# Shaping a nanobody around a target's arginine

An arginine sits at the centre of this site on a DUF1905 domain-containing protein from Sulfolobaceae, where a helix gives way to a strand. Our binder is a nanobody, with three variable loops called CDR1, CDR2 and CDR3. All structures and outcomes here are computed, not measured.

Target: MGLIEDLQRRIIIPEVKITKYSNGTFWIFIPERFKELIPKVAIAKLYIVNDKEEYLEVGEVHIVKANNKNKAVRLPKRLAYKWEELYSKKIQLILVLEKSF

Starting nanobody: EVQLQASGGGFVQPGGSLRLSCAASGSNFRLLTIGWFRQAPGKEREFVSAIQGLPDYESYYADSVKGRFTISRDNSKNTVYLQMNSLRAEDTATYYCAPFRYGRKISEYGYWGQGTQVTVSS

The two are predicted to dock like this:
């Protein structure tokens, strides 16, 4: 695995929103135009960036198939107070994909 | 969409120094990882240096330039710099800057940046 490949593991996804479900879980759905850039199942480090370009390190997340056509990330419950504050706002994502062998 | 413009090249003697600039227009500059690449006539474009965007702004260097080149960024000016010291004839090339893009080959990068010529000769 070369340095170039390592540097290319960062995906920036502008202008997404957190989805809140009635069961208290929070999710981010990957926009369609980025779907093919992300492996079907992937582990990533997630950073959330607000409109002032301040970031929150979320940590390790799993990018999963949410239904037949969508990819999504389930946000950790330990930070639910952050998601309650953010879910109505537009945010940006930095996904740093894990290396594969 | 971001547009990057490389500048600051020139003619310099061996052992001399140059500072290249990569000015960005557009949004999200602070999130981008920006790289410097170079291409000499008849050779493939090669990686020179990179500086990551948020959160940690780490710098990376090709082995051939470590200790001689320093990459930095000024987020208030949307600009990345490449300080090139102790220049050698083999550093002669057209230098390009580009954002790293997941899923794209480096050979496909050339359409959104112009290079700046660096010539190191006696």
């Amino acid at each position: 695995m070369g340095l170039i490949e390592d540097l290319q593991r960062r995906i920036i996804i502008p202008e997404v929103k957190i989805t809140k479900y009635s069961n208290g879980t929070f999710w981010i759905f990957i926009p369609e135009r980025f779907k093919e850039l992300i492996p079907k199942v992937a582990i990533a480090k997630l950073y959330i960036v607000n409109d002032k370009e301040e970031y929150l390190e979320v940590g390790e997340v799993h990018i999963v198939k949410a239904n037949n056509k969508n990819k999504a990330v389930r946000l950790p419950k330990r930070l639910a107070y952050k998601w309650e504050e953010l879910y109505s706002k537009k945010i940006q994502l930095i996904l740093v994909l894990e290396k594969s062998f | 969409e971001v547009q990057l413009q490389a500048s600051g090249g020139g003619f310099v003697q061996p052992g001399g120094s140059l500072r290249l600039s990569c000015a960005a227009s557009g949004s999200n500059f602070r999130l981008l990882t920006i790289g410097w690449f170079r291409q000499a006539p008849g050779k493939e474009r090669e990686f020179v240096s990179a500086i990551q965007g948020l959160p940690d702004y780490e710098s990376y260097y090709a082995d051939s330039v470590k200790g001689r080149f320093t990459i930095s960024r000024d987020n208030s000016k949307n600009t990345v710099y490449l300080q090139m010291n102790s220049l050698r004839a083999e550093d002669t090339a057209t230098y390009y800057c580009a954002p790293f893009r997941y899923g794209r080959k480096i050979s496909e990068y050339g359409y959104w940046g112009q290079g700046t010529q660096v010539t190191v000769s006696s």

Numbering runs sequentially along each chain, not by an antibody scheme. Residues belong to the nanobody unless marked as the target's. Each round modifies the baseline, the best design so far, and only improvements carry forward.

## The target's helix and neighbouring strands

Round 1. CDR3's F100 lies against target helix residues I4, L7 and Q8. Does F100M make a better or a worse binder?

Prediction: Neither; it stays comparable. Methionine keeps only target L7, but new contacts from L54 and Y102 may compensate.

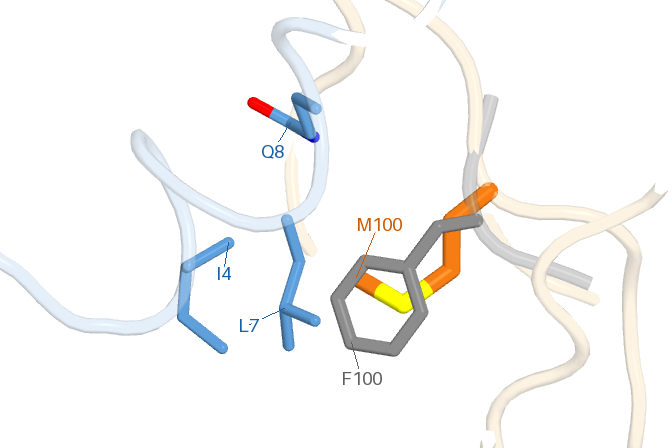
F100M beside target I4, L7 and Q8, with the old side chain gray, the new one orange and target residues blue. Dashes in these pictures mark polar contacts in a single prediction; some don't hold up in repeat predictions, and the text doesn't count them.

Round 2. CDR1's L32 only grazes target I12. How does the L32Y variant bind compared with the baseline?

Prediction: More tightly. The larger ring rests against target I12, probably burying more hydrophobic surface, and L54 gains target V49. L32Y joins the baseline.

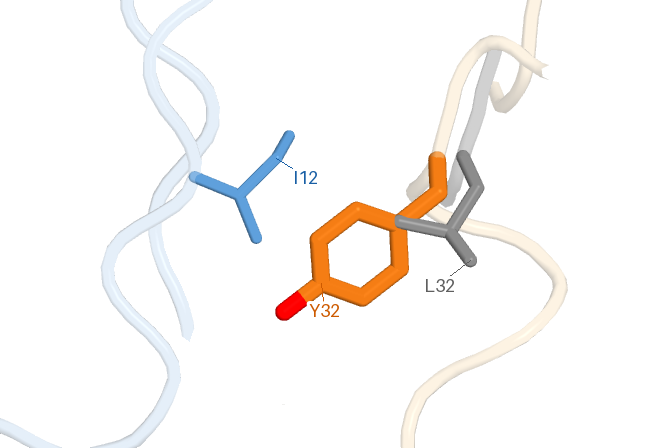
L32Y beside target I12.

Round 3. CDR2's L54 touches target R10, V49 and Y55, while CDR3's Y102 spans target Q8, R9, I11, L37, P39 and L97. Do L54M and Y102T together weaken binding?

Prediction: Yes. Methionine keeps leucine's contacts and adds target I94. Threonine hydrogen-bonds to the target backbone but loses target R9, P39 and L97. Its shorter reach may be responsible, though the substitutions are not separated.

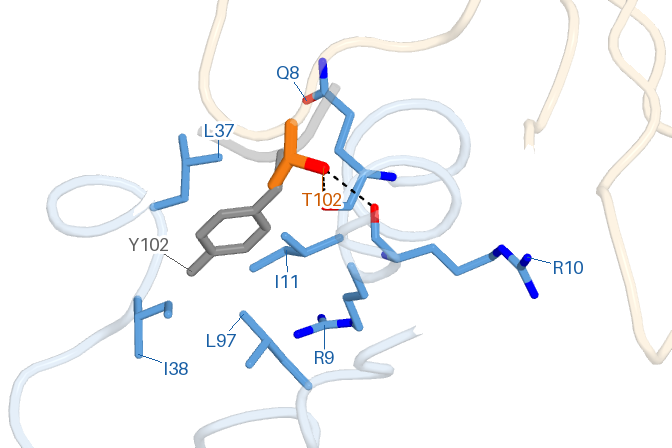
Y102T among target Q8, R9, R10, I11, L37 and L97.

Round 4. Y32 covers target I12. Does Y32D affect binding?

Prediction: It seems to; binding weakens. Aspartate hardly reaches target I12, and its charge probably suits that hydrophobic spot poorly.

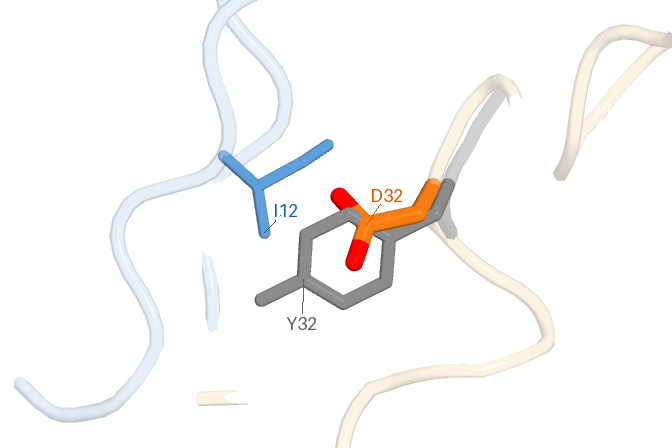
Y32D beside target I12.

Round 5. CDR1's L31 nestles among target I12, V49, Q92 and I94, its backbone hydrogen-bonded to target R10. What does L31Y do to the bound state?

Prediction: It is greatly destabilised. Tyrosine hydrogen-bonds to target Q92 but loses target I94, and positions 31 and 33 both lose their bonds to target R10. The ring may be too bulky, displacing the loop.

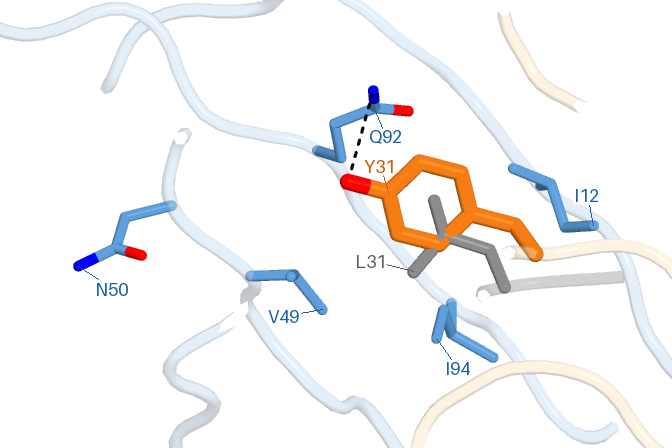
L31Y among target I12, V49, Q92 and I94.

## Around the target's R10 and L7

Round 6. CDR1's T33 hydrogen-bonds to target R10. Does T33I give a better or a worse binder?

Prediction: A worse one. Isoleucine touches target L7 and R10 but lacks threonine's hydroxyl. A new bond from Q52 to target R10 apparently cannot make up the loss.

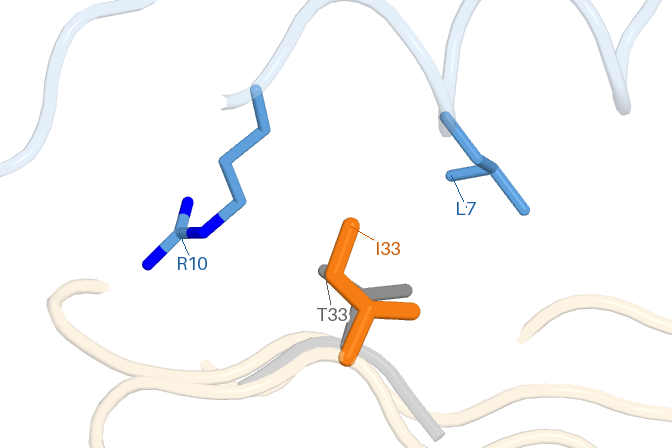
T33I beside target L7 and R10.

Round 7. F100 still meets target I4, L7 and Q8. How does F100M compare now that the baseline carries Y32?

Prediction: It binds much as the baseline does, so F100 stays. Methionine again keeps only target L7, which A50 now also touches. An aromatic ring seems dispensable here.

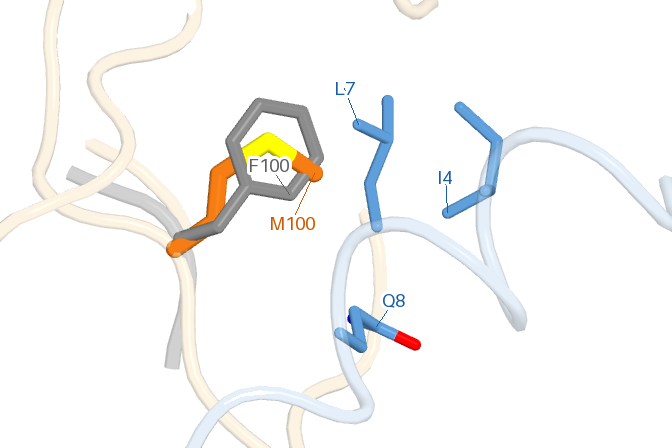
F100M beside target I4, L7 and Q8.

Round 8. CDR2's G53 makes only glancing contact with target R10. Does G53K weaken binding?

Prediction: Yes, severely. The model gives no reliable pose to interpret. Lysine may crowd the loop or repel the target's arginine.

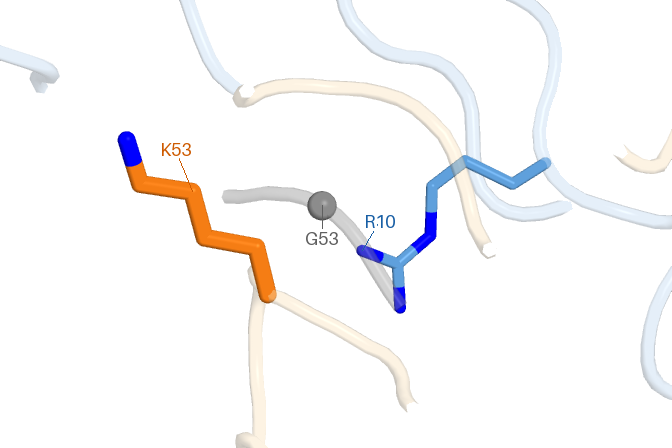
G53K near target R10.

Round 9. G53 skirts target R10, and the backbone of CDR3's R104 hydrogen-bonds to target Q8. Does pairing G53I with R104N affect binding?

Prediction: It seems to; binding weakens sharply. Isoleucine gains nothing, asparagine has no lasting contact, and L31 loses its bond to target R10. Position 53 may need glycine's smallness or flexibility, though R104N could share the blame.

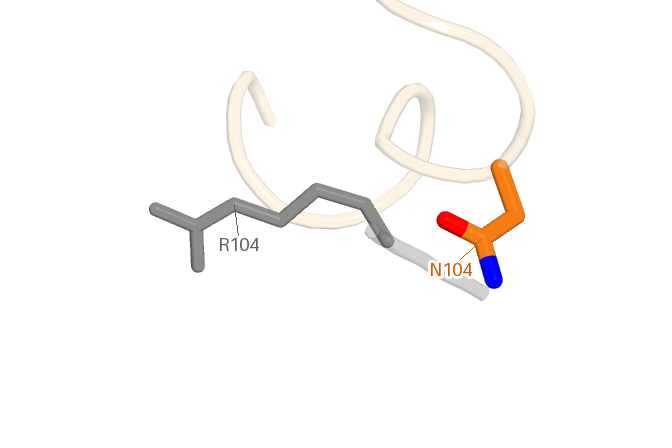
R104N, with the old binder laid onto the new pose and no target residue close enough to draw.

Round 10. CDR2's Q52 leans on target L7. How does Q52R affect the bound state?

Prediction: It is essentially unaltered. Arginine keeps that contact and brings its positive charge near target R10, apparently at little net cost.

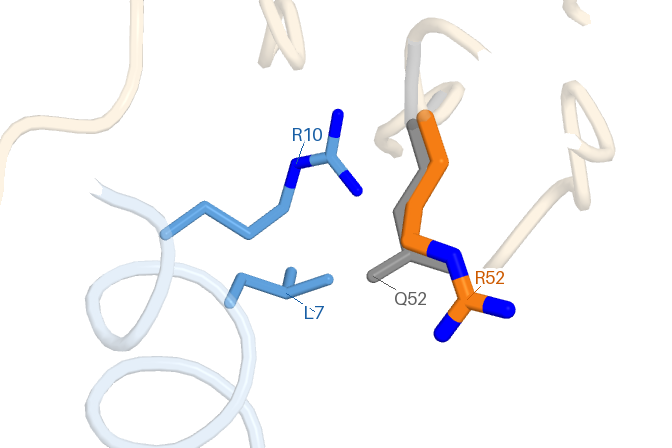
Q52R beside target L7 and R10.

Round 11. L54 rests on target V49 and Y55, its backbone bonded to target R10. Is L54S a better or a worse binder?

Prediction: A far worse one. Serine loses the hydrophobic contacts, and positions 31, 33 and 54 all lose their bonds to target R10, although D56 gains a salt bridge to it. Leucine probably anchors this whole arrangement.

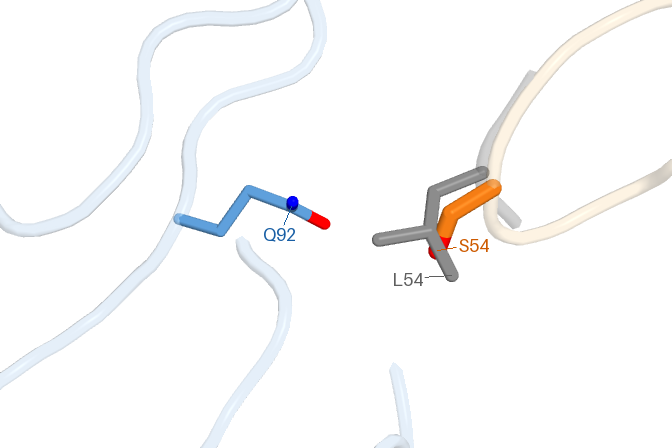
L54S with target Q92, the old binder laid onto the new pose.

## The target's L37 patch and the strands facing CDR1

Round 12. Y102 stretches from target Q8, with which it shares a backbone hydrogen bond, to target P39 and L97. How does Y102L bind compared with the baseline?

Prediction: Much more weakly. Leucine still touches target Q8, R9, I11 and L37, but loses that bond and both distant contacts. L31 also loses its bond to target R10. Hydrophobicity without reach appears insufficient.

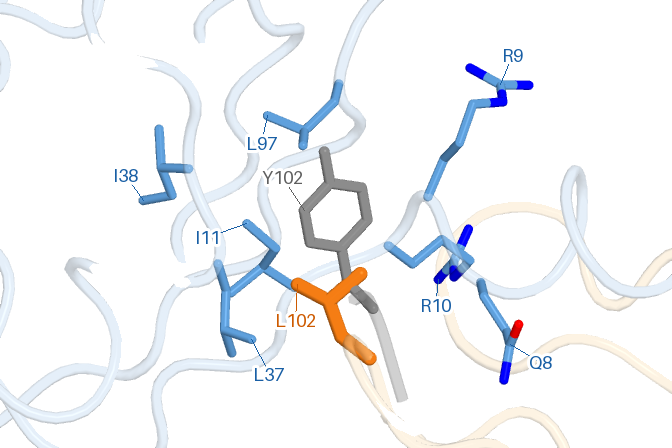
Y102L among target Q8, R9, I11, L37 and L97.

Round 13. Y32 sits against target I12. Does Y32E make the binder weaker?

Prediction: Yes. Glutamate does reach target I12, but as with aspartate, L54 loses target V49 and F100 loses target Q8. A carboxylate seems a poor replacement for the broad ring.

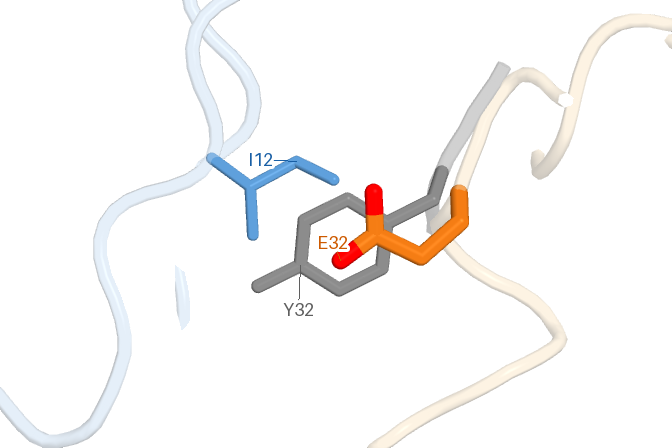
Y32E beside target I12.

Round 14. Y102 covers the patch around target I11, L37, P39 and L97. Does Y102R affect binding?

Prediction: It seems to; binding improves. Arginine gives up some contacts but lies along target Q8, I11, L37 and L97 and hydrogen-bonds to the backbone of target L37. Its long stem and polar tip probably suit a hydrophobic patch edged by exposed backbone. Y102R joins the baseline.

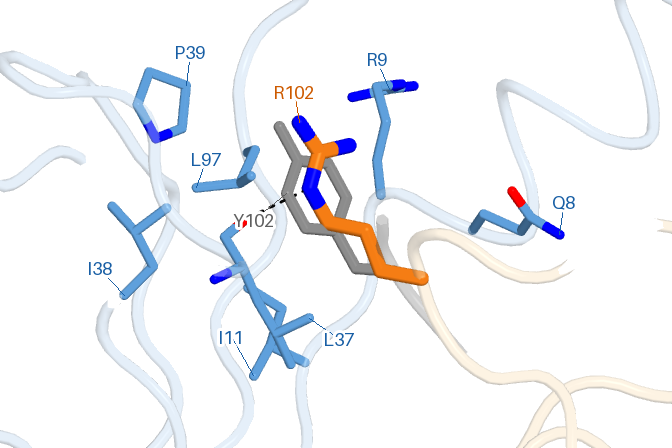
Y102R among target Q8, I11, L37, P39 and L97.

Round 15. CDR1's R30 forms a salt bridge with target E53. What is the impact of R30Y on the bound state?

Prediction: Little changes, so R30 stays. Tyrosine still touches target E53 and hydrogen-bonds to target Q92, perhaps offsetting the lost charge pair.

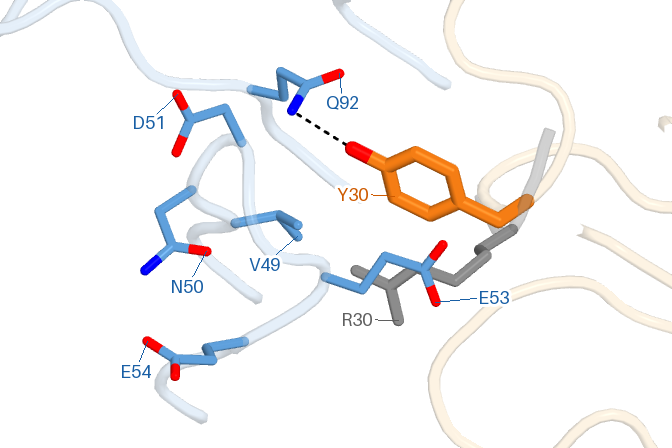
R30Y near target E53 and Q92.

## CDR3 and CDR1 across the site

Round 16. F100 now touches target I4 and L7. Does F100R make a better or a worse binder?

Prediction: A much worse one. No dependable pose emerges, so contacts cannot explain it. Burying a charge against the helix's hydrophobic face is a plausible cause.

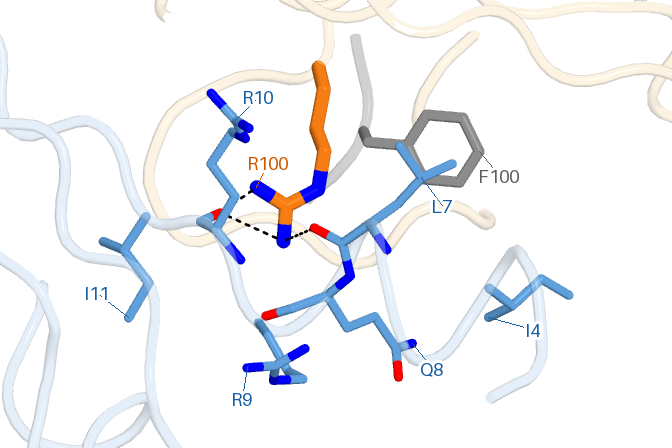
F100R near target I4, L7, Q8 and R10.

Round 17. F100 faces target I4 and L7, while R104's backbone bonds to target Q8. How does a variant with F100I and R104L compare with the baseline?

Prediction: It binds more tightly. Isoleucine contacts target I4, L7 and Q8, leucine preserves the backbone bond, and framework residue F37 gains target I4. The fit along the helix may be closer, but neither substitution can be credited alone. Both join the baseline.

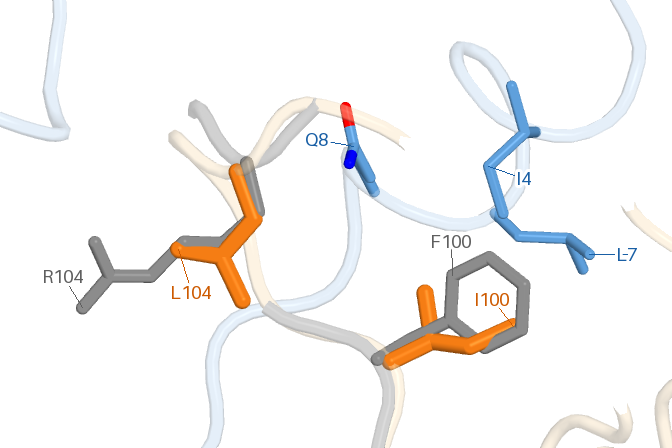
F100I and R104L beside target I4, L7 and Q8.

Round 18. L31 touches target I12, Q92 and I94. Does L31N weaken binding?

Prediction: Yes. Asparagine keeps target I12 and I94 and the backbone bond to target R10, and adds a hydrogen bond to target Q92. That probably fails to repay the cost of stripping water from an amide among hydrophobic neighbours.

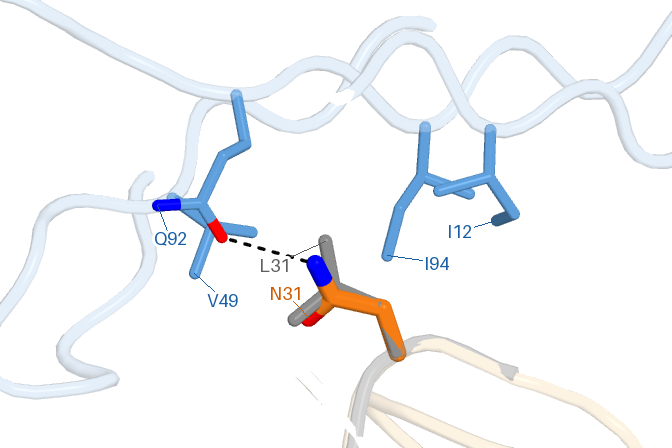
L31N among target I12, V49, Q92 and I94.

Round 19. R102 lies along target Q8, I11, L37 and L97. Does reverting it, with R102Y, affect binding?

Prediction: It seems to; binding weakens greatly. Tyrosine covers target I11, L37, P39 and L97, but loses target Q8 and the bond to target L37, while Q52 slips off target R10. This supports the idea that arginine's tip matters.

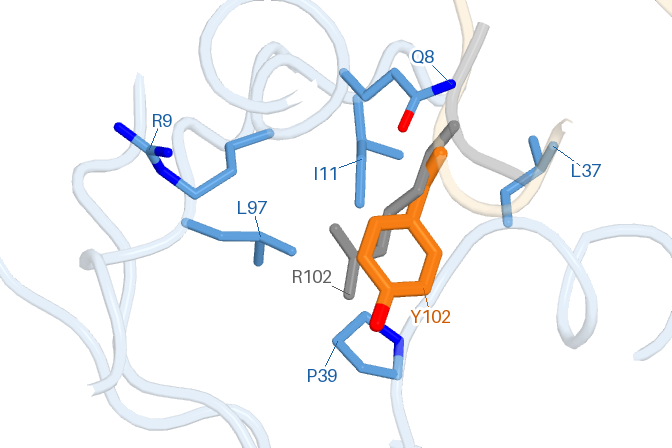
R102Y among target Q8, I11, L37, P39 and L97.

## The whole interface

The best design comes from round 17 and carries L32Y, F100I, Y102R and R104L. It is predicted to bind far better than the start, with a confidently modelled interface.

Final nanobody: EVQLQASGGGFVQPGGSLRLSCAASGSNFRLYTIGWFRQAPGKEREFVSAIQGLPDYESYYADSVKGRFTISRDNSKNTVYLQMNSLRAEDTATYYCAPIRRGLKISEYGYWGQGTQVTVSS

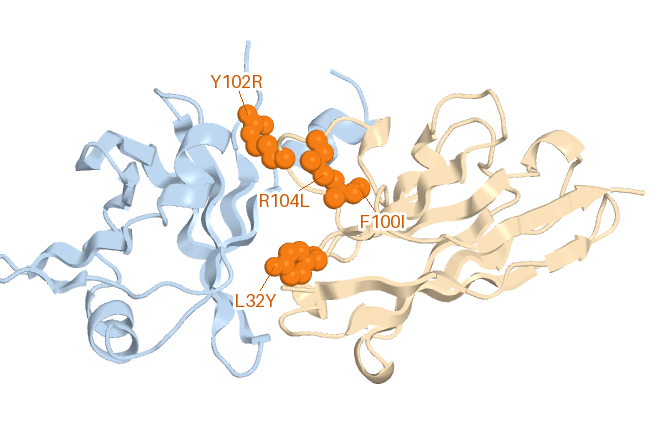
The final complex, with the target pale blue, the binder pale orange and side chains that differ from the start as orange spheres.

Along the target's helix, the predictions favour a hydrophobic surface, supplied by F37, F47, Y60, I106 and position 100. That position accepts phenylalanine or methionine, and fares best as isoleucine paired with L104. At 102 they favour arginine, which reaches target L97 and bonds to the backbone of target L37.

On the strands, they favour tyrosine at 32 over target I12, leucines at 31 and 54, and threonine at 33, the last three holding target R10 through hydrogen bonds. Glycine is the safest choice at 53, while 30 and 52 each tolerate the one alternative tried.

The predictions argue against arginine at 100, acidic residues at 32, shorter side chains at 102, bulk at 53, serine at 54, and a ring or amide at 31. Across the site, they favour well-fitted hydrophobic contacts that leave the hydrogen bonds around target R10 intact.